Nanobody design against Turneriella parva acylphosphatase

The target is acylphosphatase from Turneriella parva.

Target sequence: MALKRRRYLISGRVQGVGYRQFACDTARLMKIAGWVRNLPTGEVEAEAQADEVTLQAYEAKLQKGPALARVQQVAIQDLPVNPSENKAFEIRR

Starting nanobody, numbered sequentially along the chain: QVQLVESGGGLVQAGGSLRLSCAVSGRTLSDYAVGWFRQAPGKEREFVAGIMWSKGYTYVADSAKGRFTISRDNAKNSVYLQMDSLKPEDTALYYCAALRERRGFKVNTASNYDYWGQGTQVTVSS

Here is the predicted structure of the unmutated complex.
Amino acid sequence: MALKRRRYLISGRVQGVGYRQFACDTARLMKIAGWVRNLPTGEVEAEAQADEVTLQAYEAKLQKGPALARVQQVAIQDLPVNPSENKAFEIRR
Amino acid sequence: QVQLVESGGGLVQAGGSLRLSCAVSGRTLSDYAVGWFRQAPGKEREFVAGIMWSKGYTYVADSAKGRFTISRDNAKNSVYLQMDSLKPEDTALYYCAALRERRGFKVNTASNYDYWGQGTQVTVSS
């Protein structure tokens, strides 16, 4: 299966509601490489690398978010694959 | 209906700068993303940069990162692409496009964009 890499911009009530931990825990369970962080402007930004089927499932989780979140939008940008990516999913500052 | 009119293209030497403008008419842009795409002869149309109007968040393709800056002017209903350190491979027809934001959408996929301008030519000589 071919790897894909995507950047996500997640807007809505998504900071201070456990979103980053939710995104990280979900990615680790699905064996997705990448990272998630809060932006100073109130959004959550993430990158994920996995096969298409896995990313589609991950995107469905990102659109839902944890119970206290209210996700309004997930903007998606396709990125070049990083073939040397091997790190576990992490929360960045 | 949304109409997009590009301007600011031209001939420039490598290392030079150009500023492209996209004037938007017909509707407010509050729930749109505006993107710049380019197409060189014989190549596929490719994403250059985009901006989410309401939030001001920007996206820039790797090929343009550090060289191109996208911005907006709410009062003039316009989007700008500042292109610095231009290279001959930047030569292309540059299009402005608009995409209505929705719950999930891809900002750098041309087929997701609903409205397109006619394009403005950028030619970078060596």

All structures and binding effects here are computed rather than measured, so they may be mistaken.

Candidate 1. Q: How does the replacement Y57Q, in the nanobody's CDR2, compare with the starting design, which serves as the first reference? A: It is predicted to be strongly deleterious. In the reference, Tyr57 rests against target Leu9 and Leu39 and hydrogen-bonds to target Glu45. With glutamine, no reliable complex can be modelled. Glutamine can form hydrogen bonds, but it lacks the broad ring that probably covers the leucines. Tyr57 stays.

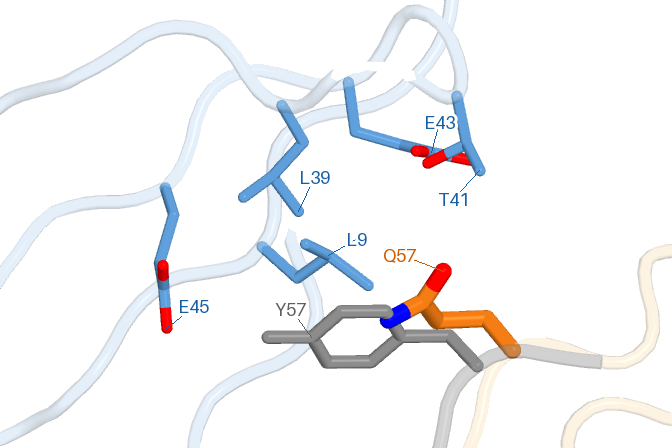
Y57Q near target Leu9, Leu39 and Glu45, with the old side chain in gray, the new one in orange and target residues in blue. The close-ups each come from a single predicted structure, whose polar contacts are dashed; the discussion ignores those that don't recur across predictions.

Candidate 2. Q: What does K55R, in CDR2, do? A: It outperforms the reference in silico. Lys55 only grazes target Ser11 and Glu43, whereas Arg55 hydrogen-bonds to Ser11 and forms a salt bridge with Glu43. The charge is unchanged, so the gain plausibly comes from arginine's wider guanidinium group, which can engage both strand residues at once. Binder Arg103 also gains hydrogen bonds to target Gln63. The K55R design becomes the reference.

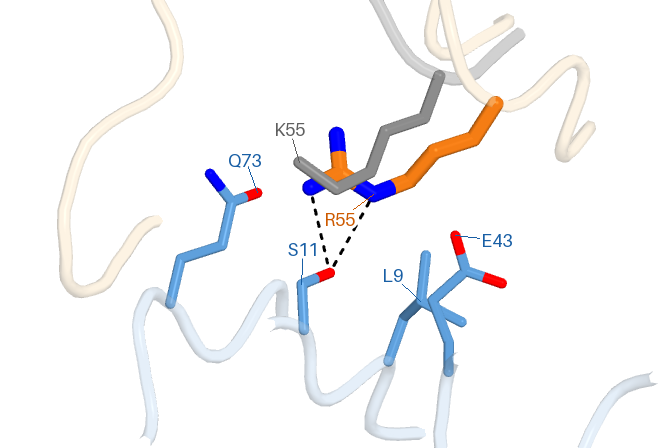
K55R beside target Ser11 and Glu43.

Candidate 3. Q: How does Y57N fare in CDR2? A: This replacement is computed to be highly unfavorable. Asn57 still touches target Leu9, but tyrosine's contact with target Leu39 and its hydrogen bond to target Glu45 are gone. The short amide seems unable to span this part of the sheet. The reference keeps Tyr57.

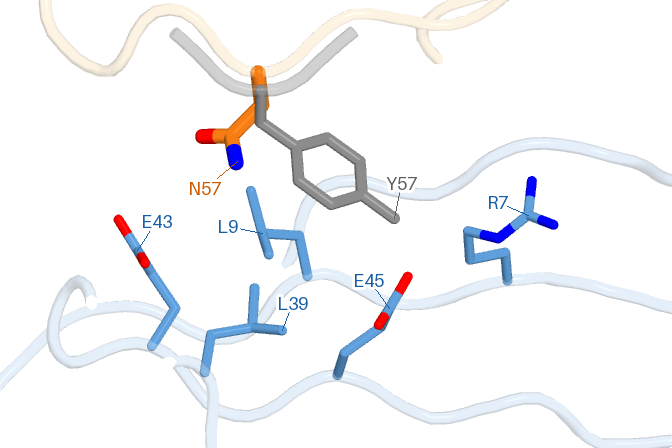
Y57N with target Leu9, Leu39 and Glu45.

Candidate 4. Q: What is the effect of K106L, in CDR3? A: The candidate underperforms badly in silico. Lys106 lies along target Ile76 and Asp78 and forms a salt bridge with Asp78, although it also sits near the like charge of target Arg6. The leucine version yields no trustworthy binding geometry. This suggests that pairing with Asp78 is worth more than any relief from repulsion by Arg6. Lys106 is retained.

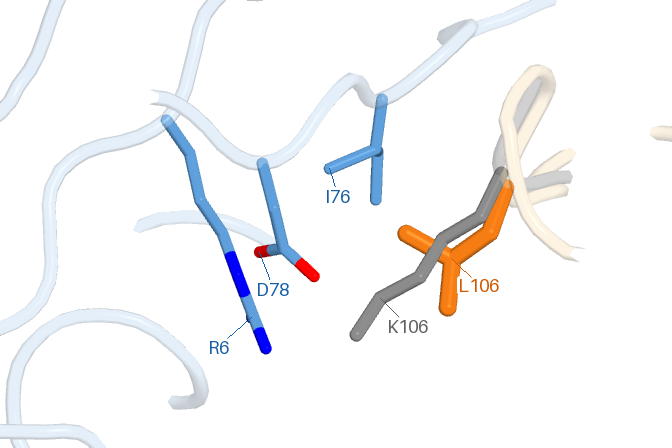
K106L among target Arg6, Ile76 and Asp78.

Candidate 5. Q: How does E101H, in CDR3, compare with the reference? A: It is predicted to be severely deleterious. Glu101 hydrogen-bonds to target Gln73, and with histidine the nanobody cannot be placed on the target with confidence. A shorter, stiffer side chain may fit poorly here, though that contact alone hardly explains so large an effect. The replacement is dropped.

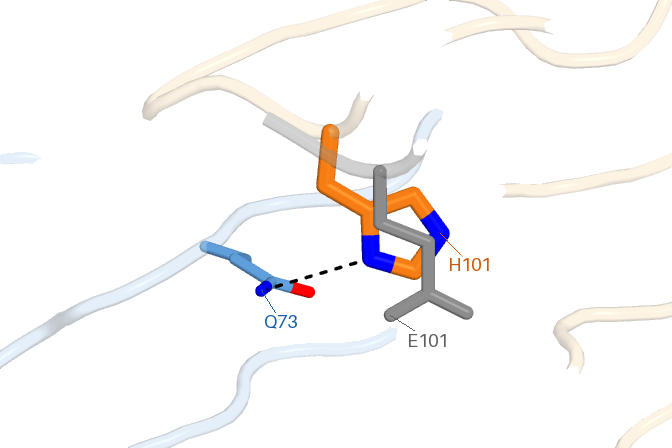
E101H next to target Gln73.

Candidate 6. Q: What follows from Y59F, in CDR2? A: The change is computed to be favorable. Both rings lean on target Gln77, and the tyrosine hydroxyl has no hydrogen bond with the target to lose. With Phe59, the backbone of neighboring binder Val60 gains a hydrogen bond to Gln77. Removing the hydroxyl may let this segment settle closer to the target. The new reference carries K55R and Y59F.

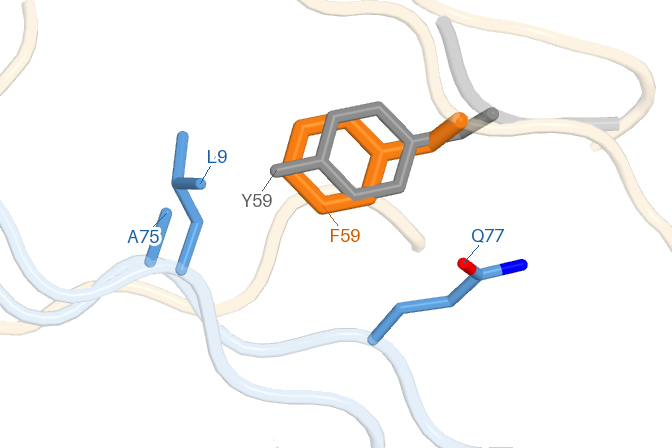
Y59F with target Leu9, Ala75 and Gln77.

Candidate 7. Q: What happens with N108L, in CDR3? A: A large deleterious effect is predicted. Asn108 sits against target Gln77 and Asp78 and hydrogen-bonds to the Asp78 backbone. With leucine, the modelled complex is too uncertain to interpret. Leucine is similar in size but has no polar group, so it presumably leaves that backbone without a partner. Asn108 remains.

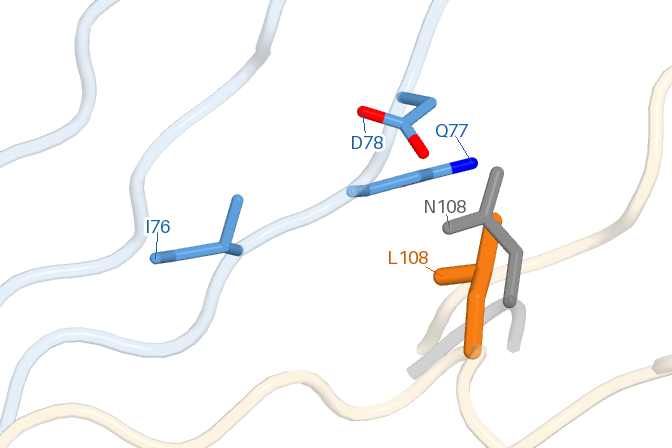
N108L beside target Gln77 and Asp78.

Candidate 8. Q: Where does E101R, in CDR3, stand against the reference? A: It underperforms in silico. Like glutamate, Arg101 touches target Gln73 and hydrogen-bonds to it. The losses are elsewhere: binder Met52 leaves target Leu9, and binder Arg55 loses its hydrogen bond to target Ser11. The greater bulk or reversed charge may shift the nanobody enough to loosen CDR2. Glu101 is kept.

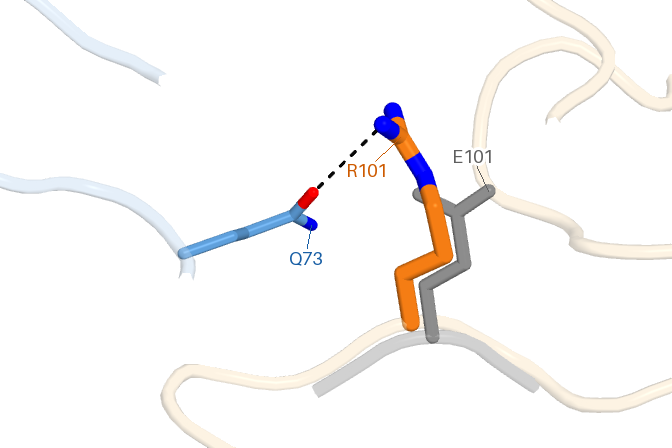
E101R alongside target Gln73.

Candidate 9. Q: How does R103I perform in CDR3? A: It is computed to be unfavorable. The Arg103 side chain hydrogen-bonds to the backbones of target Gln63, in a helix, and Val71, in a loop. Its own backbone bonds to Gln63 and to the backbone of target Val74. Ile103 merely rests against Gln63. A long hydrogen-bond donor appears to suit this site better than a short, branched hydrocarbon, and Arg103 stays.

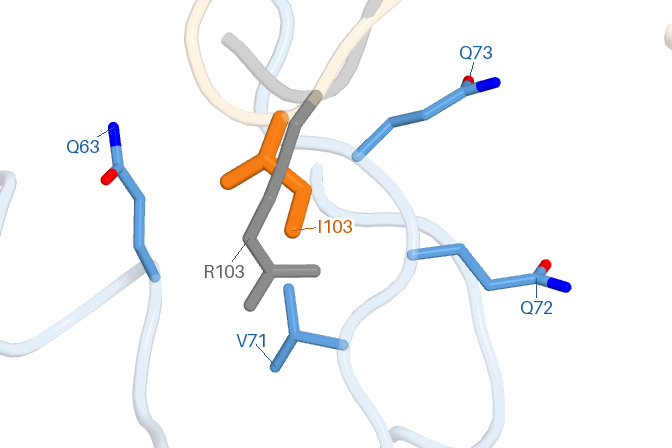
R103I near target Gln63 and Val71.

Candidate 10. Q: What does F105K do in CDR3? A: This candidate falls far short of the reference in silico. Phe105 covers target Ala75, while its backbone pairs with those of target Val74 and Ile76, as in a beta sheet. Lysine gives no dependable pose. It could make the same backbone bonds in principle, so the ring probably matters by shielding them and providing a nonpolar face for Ala75. The reference is unchanged.

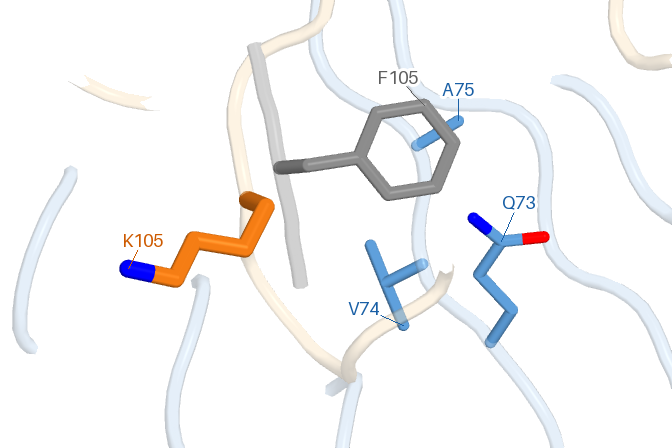
F105K with target Gln73, Val74 and Ala75.

Candidate 11. Q: What is the outcome of N108K, in CDR3? A: It is predicted to be strongly deleterious. Asparagine's hydrogen bond to the backbone of target Asp78 and its fit against target Gln77 give way to an unreliable model. Lysine might be expected to pair with the Asp78 side chain, but no such benefit emerges. Together with the leucine result, this points to a need for a compact polar group. Asn108 is retained.

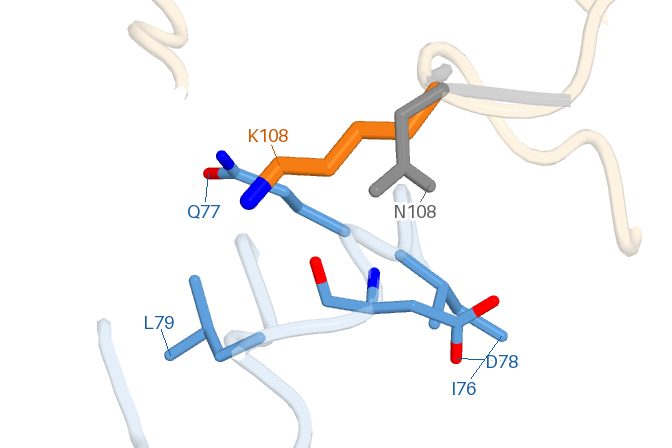
N108K laid onto the earlier design's pose, with target Gln77 and Asp78.

Candidate 12. Q: How does M52F, in CDR2, fare? A: The computed effect is unfavorable. Met52 contacts target Leu9, and Phe52 keeps that contact while also reaching target Ala75. The contacts do not explain the decline, though a flexible methionine may fit this space more easily than a rigid ring. Met52 stays.

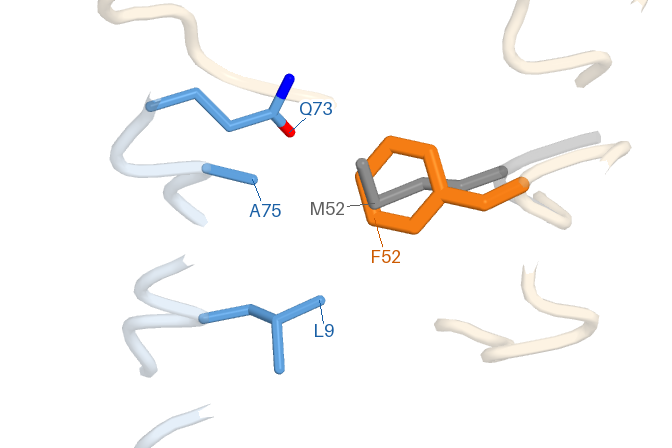
M52F near target Leu9 and Ala75.

Candidate 13. Q: What comes of Y57L, in CDR2? A: It underperforms by a wide margin in silico. Leu57 touches target Glu43 in place of tyrosine's partners, target Leu9, Leu39 and Glu45. The surrounding interface rearranges: binder Phe59 reaches target Ala75, and the binder Gly104 backbone bonds to target Gln73 and Val74. Meanwhile the binder loses the Met52 contact with Leu9, the Arg55 salt bridge to Glu43 and the Glu101 hydrogen bond to Gln73. Hydrophobicity alone appears insufficient at this position, and Tyr57 is kept.

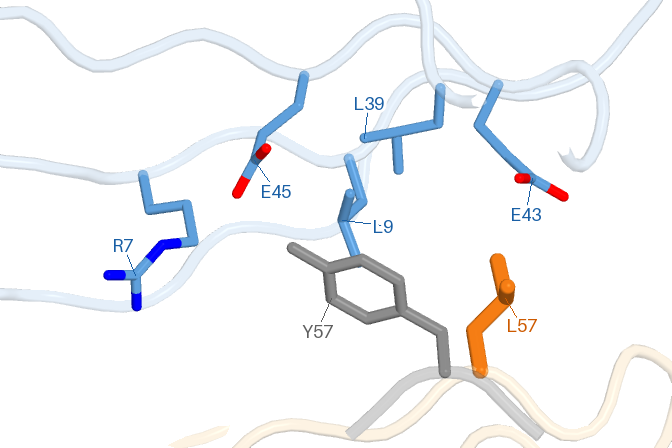
Y57L with target Leu9, Leu39, Glu43 and Glu45.

Candidate 14. Q: How does V107W, in CDR3, compare? A: The replacement is computed to be very unfavorable. Val107 pairs its backbone with that of target Ile76 and lies against target Gln77. No convincing complex is obtained with tryptophan, whose large ring probably cannot fit while the backbones stay paired. Val107 remains.

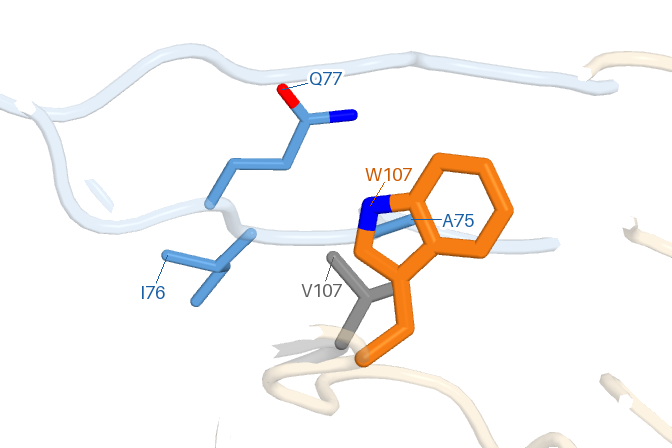
V107W beside target Ile76 and Gln77.

Candidate 15. Q: What is the effect of Y57W, in CDR2? A: It is predicted to be deleterious, though less so than the other replacements at this position. Trp57 spreads over target Leu9, Ile10, Ser11, Glu43 and Ala75 and hydrogen-bonds to Glu43, but gives up target Leu39 and Glu45. The backbones of binder Thr58 and Arg102 gain bonds to target Arg7 and Gln73, respectively, and binder Phe59 reaches Ala75. As with leucine, however, binder Met52 leaves Leu9, Arg55 loses its salt bridge and Glu101 loses its hydrogen bond. An aromatic ring seems to help, but tyrosine's shape and hydroxyl apparently fit best, so it stays.

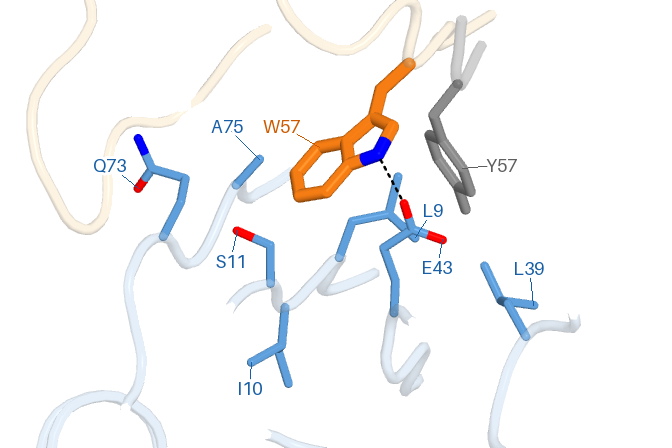
Y57W among target Leu9, Ile10, Ser11, Glu43 and Ala75.

Candidate 16. Q: What does G104T, in CDR3, do? A: It is predicted to be strongly beneficial. Gly104 makes only glancing contact with target Gln63 and Val74, whereas Thr104 hydrogen-bonds to Gln63. The backbone of binder Arg102 also gains a hydrogen bond to target Gln73. Threonine supplies a hydroxyl where there was no side chain, and it may also steady the loop in a strand-like shape. G104T joins K55R and Y59F in the reference.

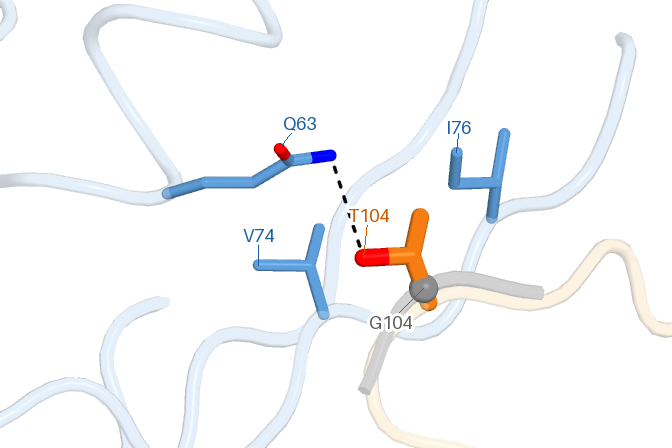
G104T near target Gln63 and Val74.

Candidate 17. Q: How does F59W, in CDR2, perform? A: It is predicted to be about neutral. Trp59 keeps phenylalanine's contact with target Gln77 and extends to target Ala75, while binder Met52 loses its own contact with Ala75. One side chain seems simply to take over from another. The reference keeps Phe59.

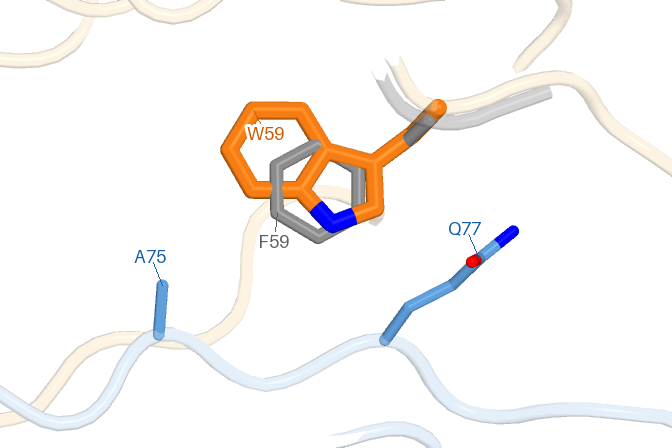
F59W with target Ala75 and Gln77.

Candidate 18. Q: What happens with V107M, in CDR3? A: It underperforms markedly in silico. Met107 preserves the backbone pairing with target Ile76 but loses valine's contact with target Gln77. Taken with the tryptophan result, this suggests that the site suits a compact, beta-branched side chain, a type that also favors strand geometry. Val107 stays.

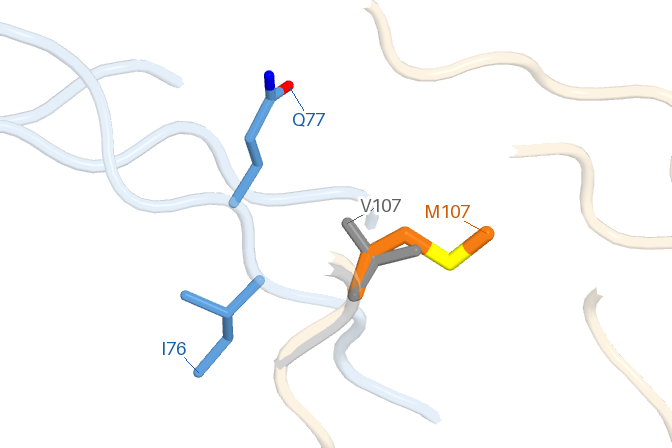
V107M beside target Ile76 and Gln77.

The best design overall is candidate 16, carrying K55R, Y59F and G104T. It far outperforms the starting nanobody in silico, and its interface is modelled with confidence.

Final sequence: QVQLVESGGGLVQAGGSLRLSCAVSGRTLSDYAVGWFRQAPGKEREFVAGIMWSRGYTFVADSAKGRFTISRDNAKNSVYLQMDSLKPEDTALYYCAALRERRTFKVNTASNYDYWGQGTQVTVSS

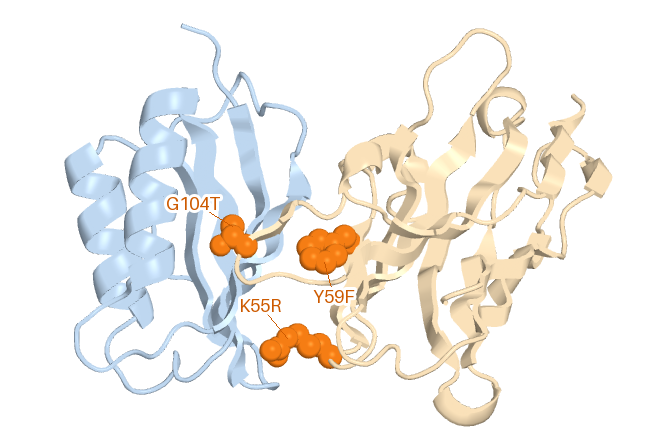
The whole final complex, with the target in pale blue, the nanobody in pale orange and the side chains that differ from the start as orange spheres.

The predictions favor a binder whose CDR3 pairs backbone to backbone with the target strand at Val74 and Ile76. Along that loop, they prefer glutamate at 101 for target Gln73, arginine at 103 for the backbones of target Gln63 and Val71, and a small hydroxyl-bearing threonine at 104 for Gln63. The loop continues with an aromatic Phe105 over target Ala75, a positive Lys106 for target Asp78, a compact Val107 against target Gln77 and the short amide of Asn108 for the Asp78 backbone.

In CDR2, the predictions favor flexible Met52 on target Leu9, Arg55 for target Ser11 and Glu43, and Tyr57 to cover target Leu9 and Leu39 while bonding to Glu45. Position 59 does best with phenylalanine or tryptophan against target Gln77.

The predictions argue against exchanging Tyr57, putting hydrocarbon side chains in place of the polar ones at 103, 106 or 108, introducing lysine at 105 or 108, and enlarging 52, 101 or 107. The computed gains come from modest changes that add hydrogen bonds or a salt bridge while preserving the main contacts, and touching more of the target is not enough by itself.